The starting design was an 89-residue minibinder of four helices, modelled against a phage tail protein from Streptomyces.

Target sequence: MGNLWIGPPGSMYEIDQAAKSFDRTADLGVSEFKSLGGRVTVTRNLAPVRRIKLSWDLLPPAQARALDRIARRIDHPGPVFLVDPASGNVLAPAQAAGRGEKGATGITGLGQWFRTGSSGTVAESTTAPGTFTFTAVDGGSAVAWGCVSTEGAVGDFPVSPGLQVSFRAPTAIAALGTAGVGIDFKKADGAYLSTTSASGPLVTGTVPAGAAYVTPTAKPGTAGTYSLAGACLTYGGTAADGVPGDGLPPMSVTGYSDTPGRPLPFRNFSLDLVEVSSATG

Starting binder sequence: MSEPEREYKRAKKELQRAGKRYIKAIKKAAAKSGGGTSAFAAAAKLMGSPDAQEFQRAAERFEQAYFRYAEEWYRERYRDYDYYDRYRR

The binder's third helix supplied much of the interface. Its Phe55 and Phe62 lay around target Thr171 and Ala172, Tyr66 rested on target Ala96 and Ala97, and Tyr69, Trp73 and Tyr74 followed the target loop around Pro244. The first helix reached from target Asp241 to Leu176 and Thr178, the second set Phe40 against two target loops, and the fourth touched target Arg50 and Pro93. All structures and binding effects described here were predicted by computation, and none was measured in a laboratory.

The first variant carried A59I, at a third-helix alanine with no steady target contact. Predicted binding was essentially unchanged. Isoleucine reached target Ala172, and binder Tyr66 gained a hydrogen bond to the backbone of target Ala96, but these additions apparently counted for little. The starting design was retained.

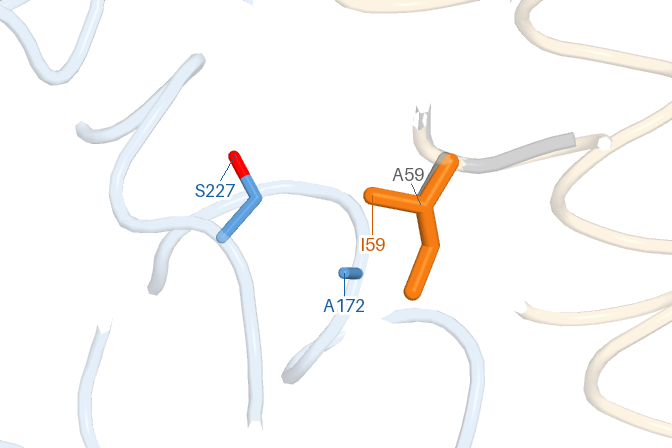
A59I beside target Ala172 and Ser227, with the old side chain in gray, the new one in orange and target residues in blue. In every panel, a dashed line is a polar contact in that particular model; the discussion ignores those that don't recur across predictions.

F40R replaced the second-helix phenylalanine that lay against the target loops Ala136 to Gly139 and Gly221 to Ala223. The calculation strongly disfavored this swap and could not place the binder reliably. A flexible, charged side chain was probably a poor match for a surface of mostly small residues, even with target Asp138 nearby.

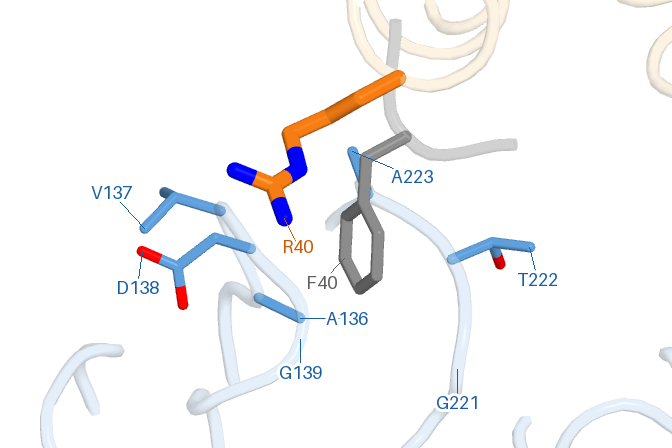
F40R laid onto the earlier design's pose, with target Ala136 to Gly139 and Gly221 to Ala223.

F40M exchanged the same ring, on the same loops, for methionine. Predicted binding was weaker. Methionine kept most of the contacts but lost target Ala136 and Val137, while binder Tyr83 left target Ala26. Nonpolar character alone seemed insufficient, perhaps because a slender chain covers less surface than a flat ring.

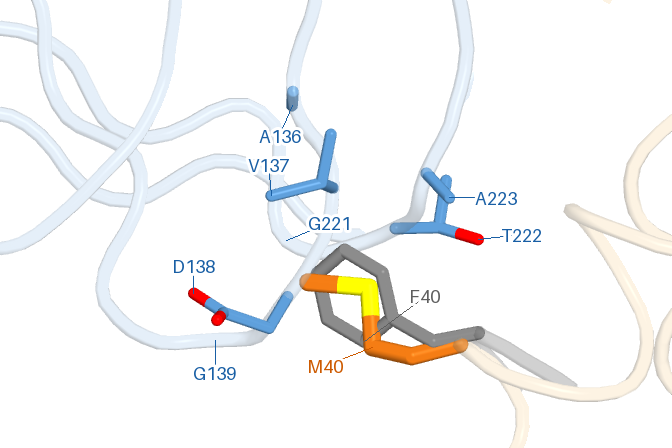
F40M among target Ala136 to Gly139 and Gly221 to Ala223.

In the fourth helix, Y87I altered a tyrosine that rested on target Pro93. The calculation favored the variant, which became the best design so far and the basis for subsequent swaps. Isoleucine also contacted Pro93, and binder Tyr83 lost its contact with target Ala26. A compact aliphatic group may have suited the proline better, although the contacts did not clearly explain the gain.

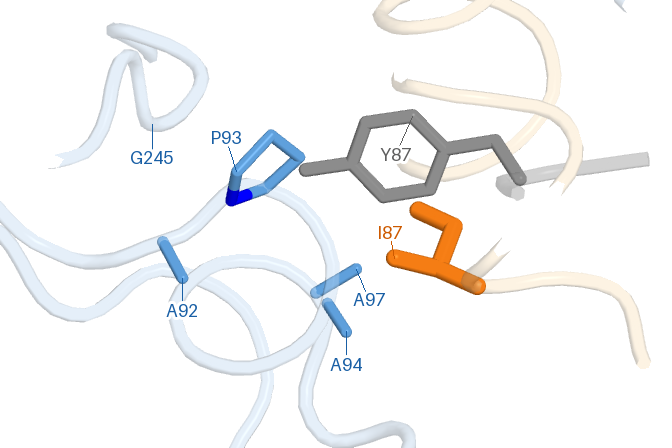
Y87I near target Pro93, Ala94 and Ala97.

One turn away, Y83L removed a tyrosine that now touched target Thr150 and hydrogen-bonded to target Arg50. Predicted binding stayed about level, and the swap was not kept. Leucine found no steady partner, while binder Tyr74 settled against target Gly245 and binder Arg86 approached the like-charged Arg50. The lost hydrogen bond was probably worth little, as is common where water competes for the same groups.

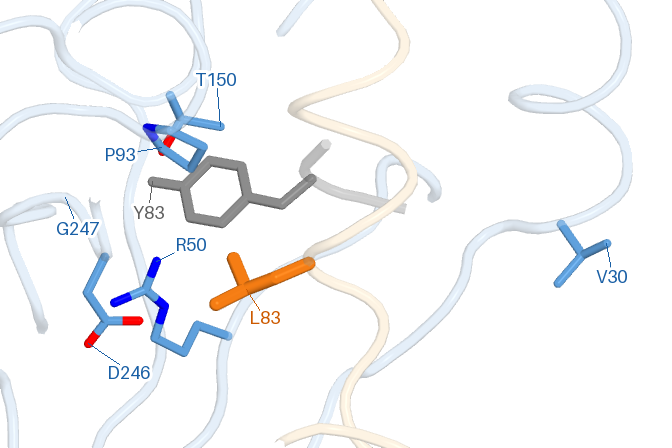
Y83L with target Arg50, Pro93 and Thr150.

F40Y added a hydroxyl to the binder ring covering target Val137 to Gly139 and Gly221 to Ala223. The result was much weaker predicted binding. Tyrosine retained those contacts and formed a hydrogen bond to the Gly221 backbone, but the binder shifted and its Tyr69 lost a hydrogen bond to the backbone of target Gly242. Accommodating the hydroxyl may have compromised the wider fit.

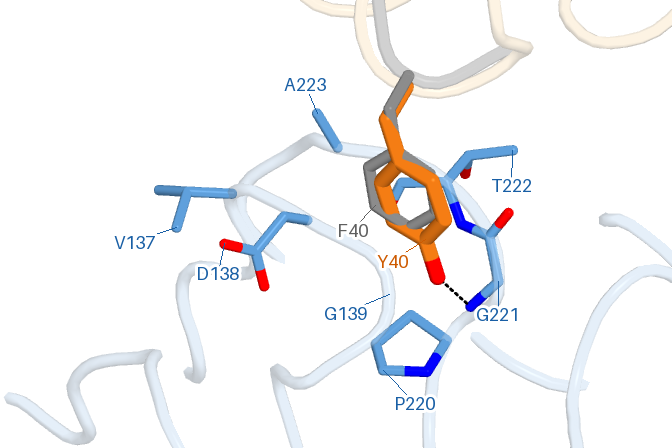
F40Y beside target Val137 to Gly139 and Pro220 to Ala223.

Binder Tyr74, in the third helix, lay against target Pro93 and hydrogen-bonded to the backbone of target Gly245. The swap Y74R was heavily disfavored by the calculation. Arginine held no steady contact, and the binder moved, separating its Tyr8, Lys12 and Tyr66 from target Gly242, Asp241 and Gly230, respectively. The tyrosine's combination of ring packing and hydrogen bonding probably helped seat the whole binder.

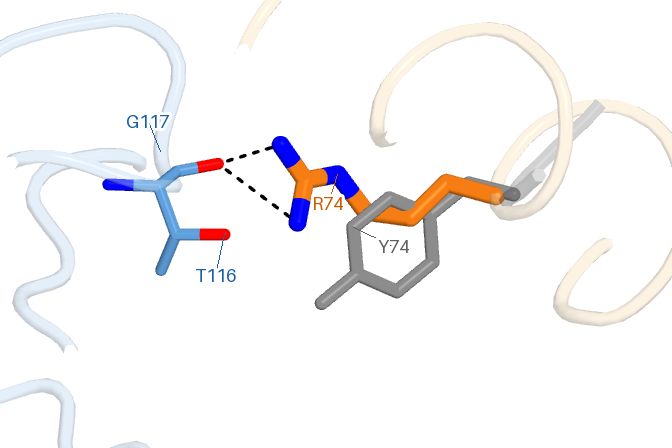
Y74R with the old binder laid onto the new pose, showing target Thr116 and Gly117.

K12M removed the charge from a first-helix lysine that formed a salt bridge with target Asp241. The calculation showed no clear preference, so lysine stayed. Methionine still touched Asp241, in a shifted pose that gained some packing elsewhere but lost the hydrogen bond from binder Tyr69 to target Gly242. The salt bridge appeared dispensable, possibly because pairing charges also costs them favorable contact with water.

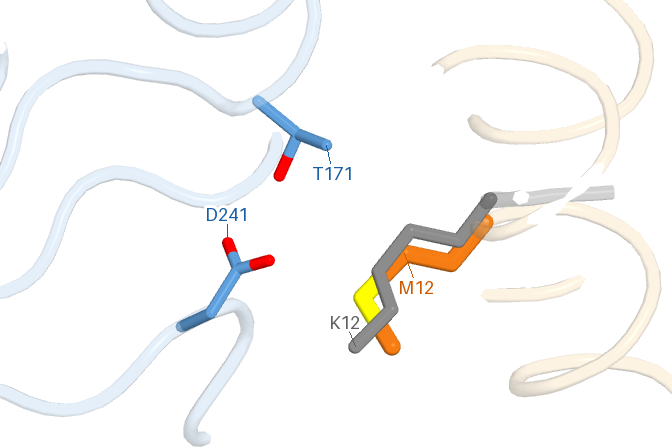
K12M next to target Thr171 and Asp241.

Y84M changed a fourth-helix tyrosine that had no consistent partner on the target. Predicted binding hardly moved, and the variant was set aside. Methionine likewise lacked a partner, which probably explained the tolerance. The pose did shift, bringing binder Glu63 against target Thr131 and breaking the hydrogen bond between binder Tyr69 and target Gly242. Losing that bond was evidently not always costly.

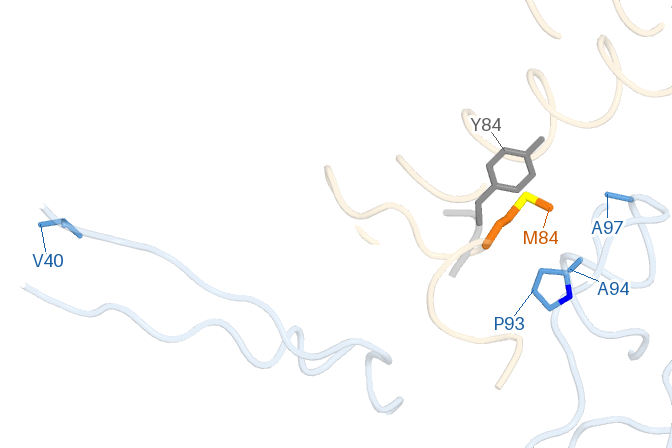
Y84M with target Val40, Pro93, Ala94 and Ala97.

I26T put a smaller, polar residue in place of a first-helix isoleucine that only grazed target Thr222. Predicted binding became far weaker. Threonine grazed the same residue, but the binder shifted, and its Tyr22, Ile23 and Ala43 lost contact with target Leu176, Thr178 and Ala223, respectively. Ile26 may have acted mainly within the binder, holding the first two helices in position.

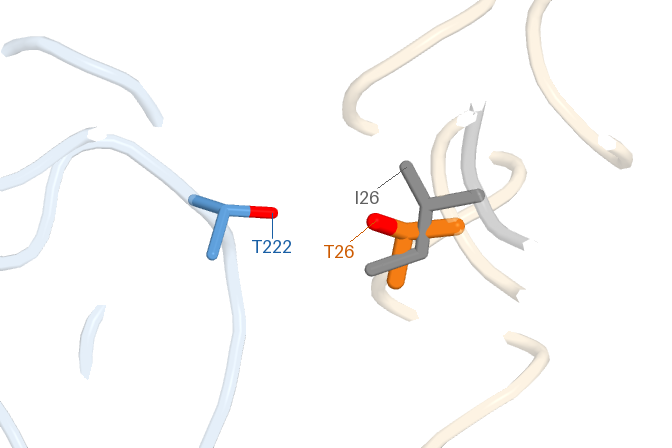
I26T near target Thr222.

In the third helix, Y66E substituted glutamate for the tyrosine covering target Ala96, Ala97 and Gly230. This variant was strongly disfavored by the calculation, and no dependable bound arrangement emerged. Alanine and glycine offer a ring a close approach but provide no countercharge, so the swap probably sacrificed packing while introducing a carboxylate that was hard to bury.

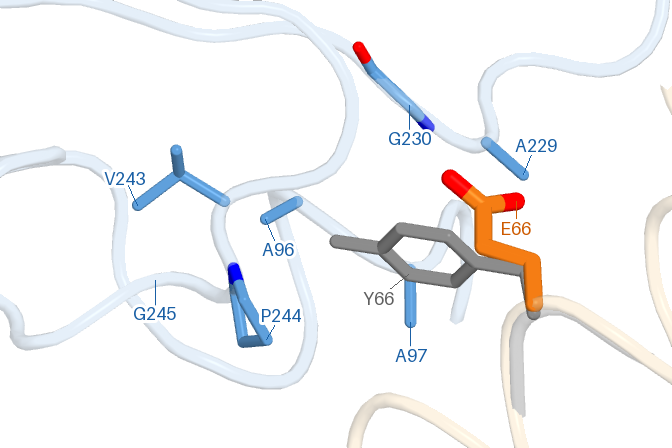
Y66E laid onto the earlier design's pose, with target Ala96, Ala97 and Gly230.

R86F replaced a fourth-helix arginine in marginal contact with target Ala47, Pro48 and Thr150. Predicted binding was comparable to that of the best design so far, which was retained. Phenylalanine reached target Pro93, and binder Tyr74 gained packing against target Gly245. With binder Tyr74 and Ile87 already on that proline, another nonpolar partner may have had little to add.

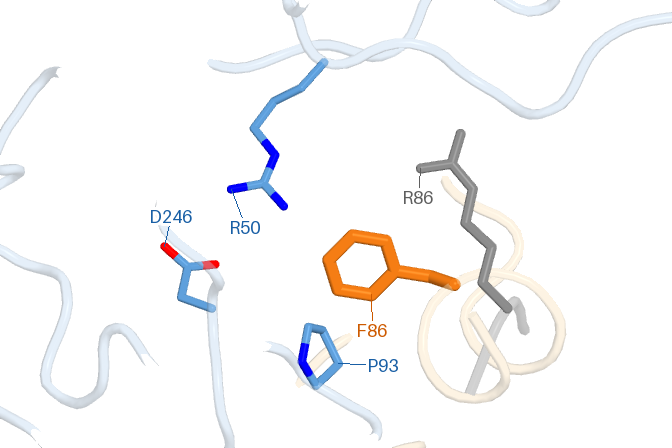
R86F with the old binder laid onto the new pose, showing target Arg50, Pro93 and Asp246.

I26H introduced histidine where the binder's isoleucine skimmed target Thr222. The calculation disfavored it by a wide margin and left the binder's placement uncertain. Together with the threonine result, this suggested that the position needed a nonpolar side chain of suitable shape, however little of the target it touched.

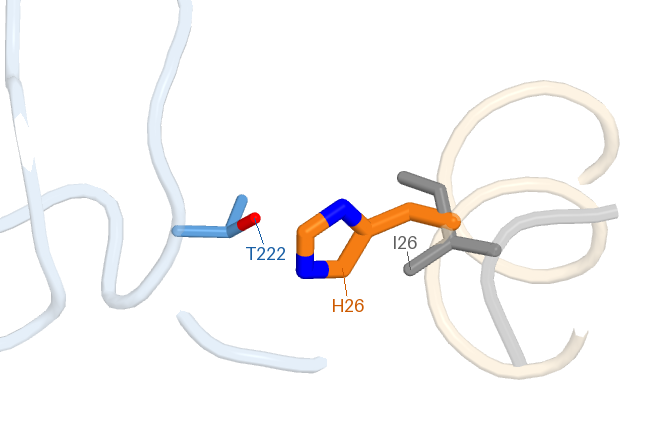
I26H with target Thr222.

E63F changed a third-helix glutamate that, in the best design so far, only brushed target Ala97, Thr131, Ser227 and Ala229. Weaker predicted binding followed, even though phenylalanine lay against target Arg99 and Thr131. An acid probably suited this polar, positively charged neighborhood better than a hydrophobic ring did.

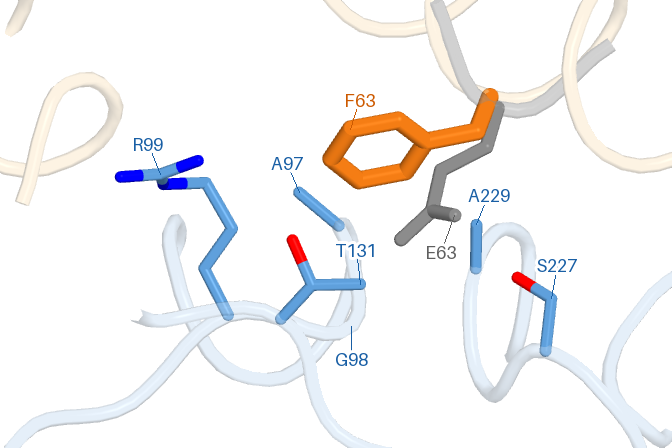
E63F among target Arg99, Thr131, Ser227 and Ala229.

Beside binder Phe40, A39S added a hydroxyl to an alanine that lightly touched target Thr222. The swap was roughly neutral in the calculation and was not carried forward. Serine made only glancing contact with target Gly221 and Thr222, while a shift in pose brought binder Tyr74 against target Gly245. The small polar group seemed to offer little here.

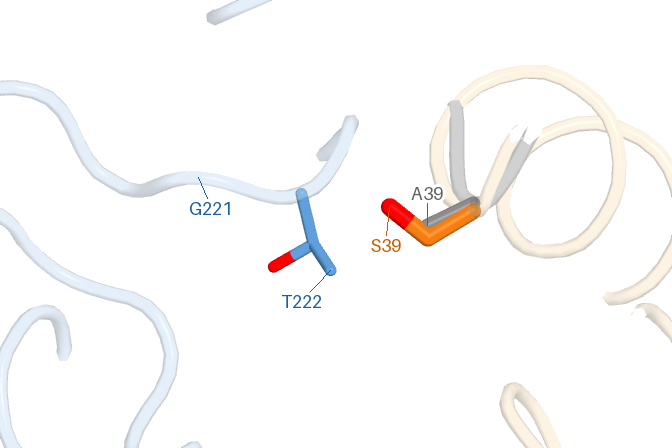
A39S beside target Gly221 and Thr222.

A39L gave that same alanine position, at the edge of target Thr222, a larger nonpolar side chain. Predicted binding was stronger, making this the best design so far. Leucine only skimmed target Thr178, Gly221 and Thr222, but the pose shifted, binder Glu63 formed a salt bridge with target Arg99, and binder Tyr74 pressed against target Gly245. The benefit may have been indirect, through better seating. The Tyr74 contact alone was an unlikely cause, since it had also appeared with serine.

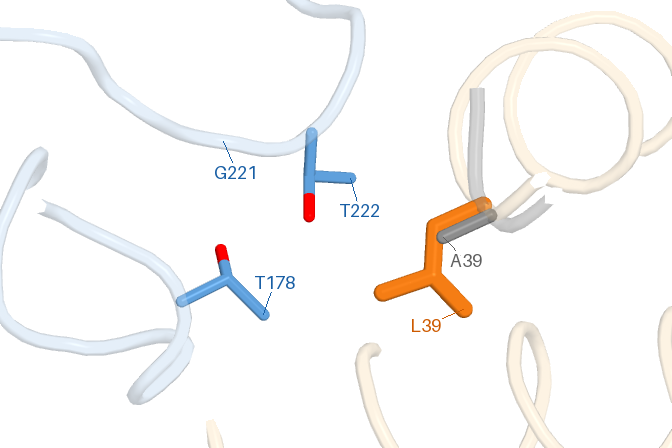
A39L beside target Thr178, Gly221 and Thr222.

On that background, Q16Y replaced a first-helix glutamine that just reached target Ala175. Predicted binding remained much the same, and glutamine was kept. Tyrosine contacted target Thr171, Ala174 and Ala175 and hydrogen-bonded to Asp241, whose backbone also gained hydrogen bonds from binder Tyr8 and Lys12. However, the binder lost its Lys12 salt bridge, its Phe55 contact with target Ala175 and its Tyr69 hydrogen bond to target Gly242. Gains and losses plausibly cancelled.

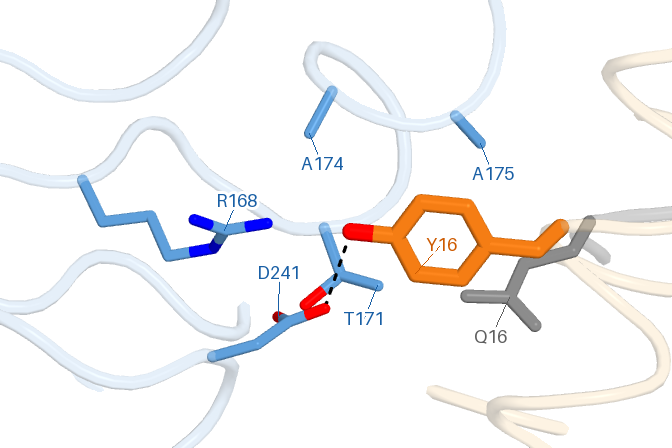
Q16Y among target Thr171, Ala174, Ala175 and Asp241.

The best design overall combined Y87I and A39L. Its predicted binding was much stronger than that of the starting design, and its interface was modelled with confidence.

Final binder sequence: MSEPEREYKRAKKELQRAGKRYIKAIKKAAAKSGGGTSLFAAAAKLMGSPDAQEFQRAAERFEQAYFRYAEEWYRERYRDYDYYDRIRR

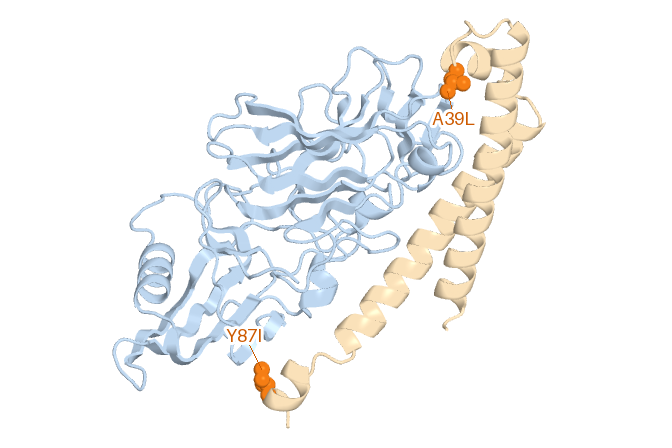
The final complex, with the target in pale blue, the binder in pale orange, and the side chains from A39L and Y87I as orange spheres.

Against this target, the predictions favored aromatic side chains laid over small residues and loop backbone. The binder's clearest preferences were phenylalanine at 40, against the target loops around Gly139 and Gly221; tyrosine at 66, over target Ala96 and Ala97; and tyrosine at 74, joining target Pro93 to Gly245. Binder Leu15, Tyr22, Ile23, Phe55 and Phe62 covered the target from Thr171 to Thr178, and Tyr69 and Trp73 met target Pro244, although none of these was varied.

Around those anchors, the calculation favored glutamate at binder position 63, near target Arg99, and aliphatic side chains at 26, 39 and 87, even though those aliphatic residues were not major target contacts in the final model. It disfavored charges at 40, 66 and 74, methionine or an added hydroxyl at 40, polar residues at 26, and phenylalanine at 63. Extra contacts from positions 16, 59 and 86 brought no clear predicted gain, so preserving the aromatic anchors and their seating appeared to matter more than enlarging the interface.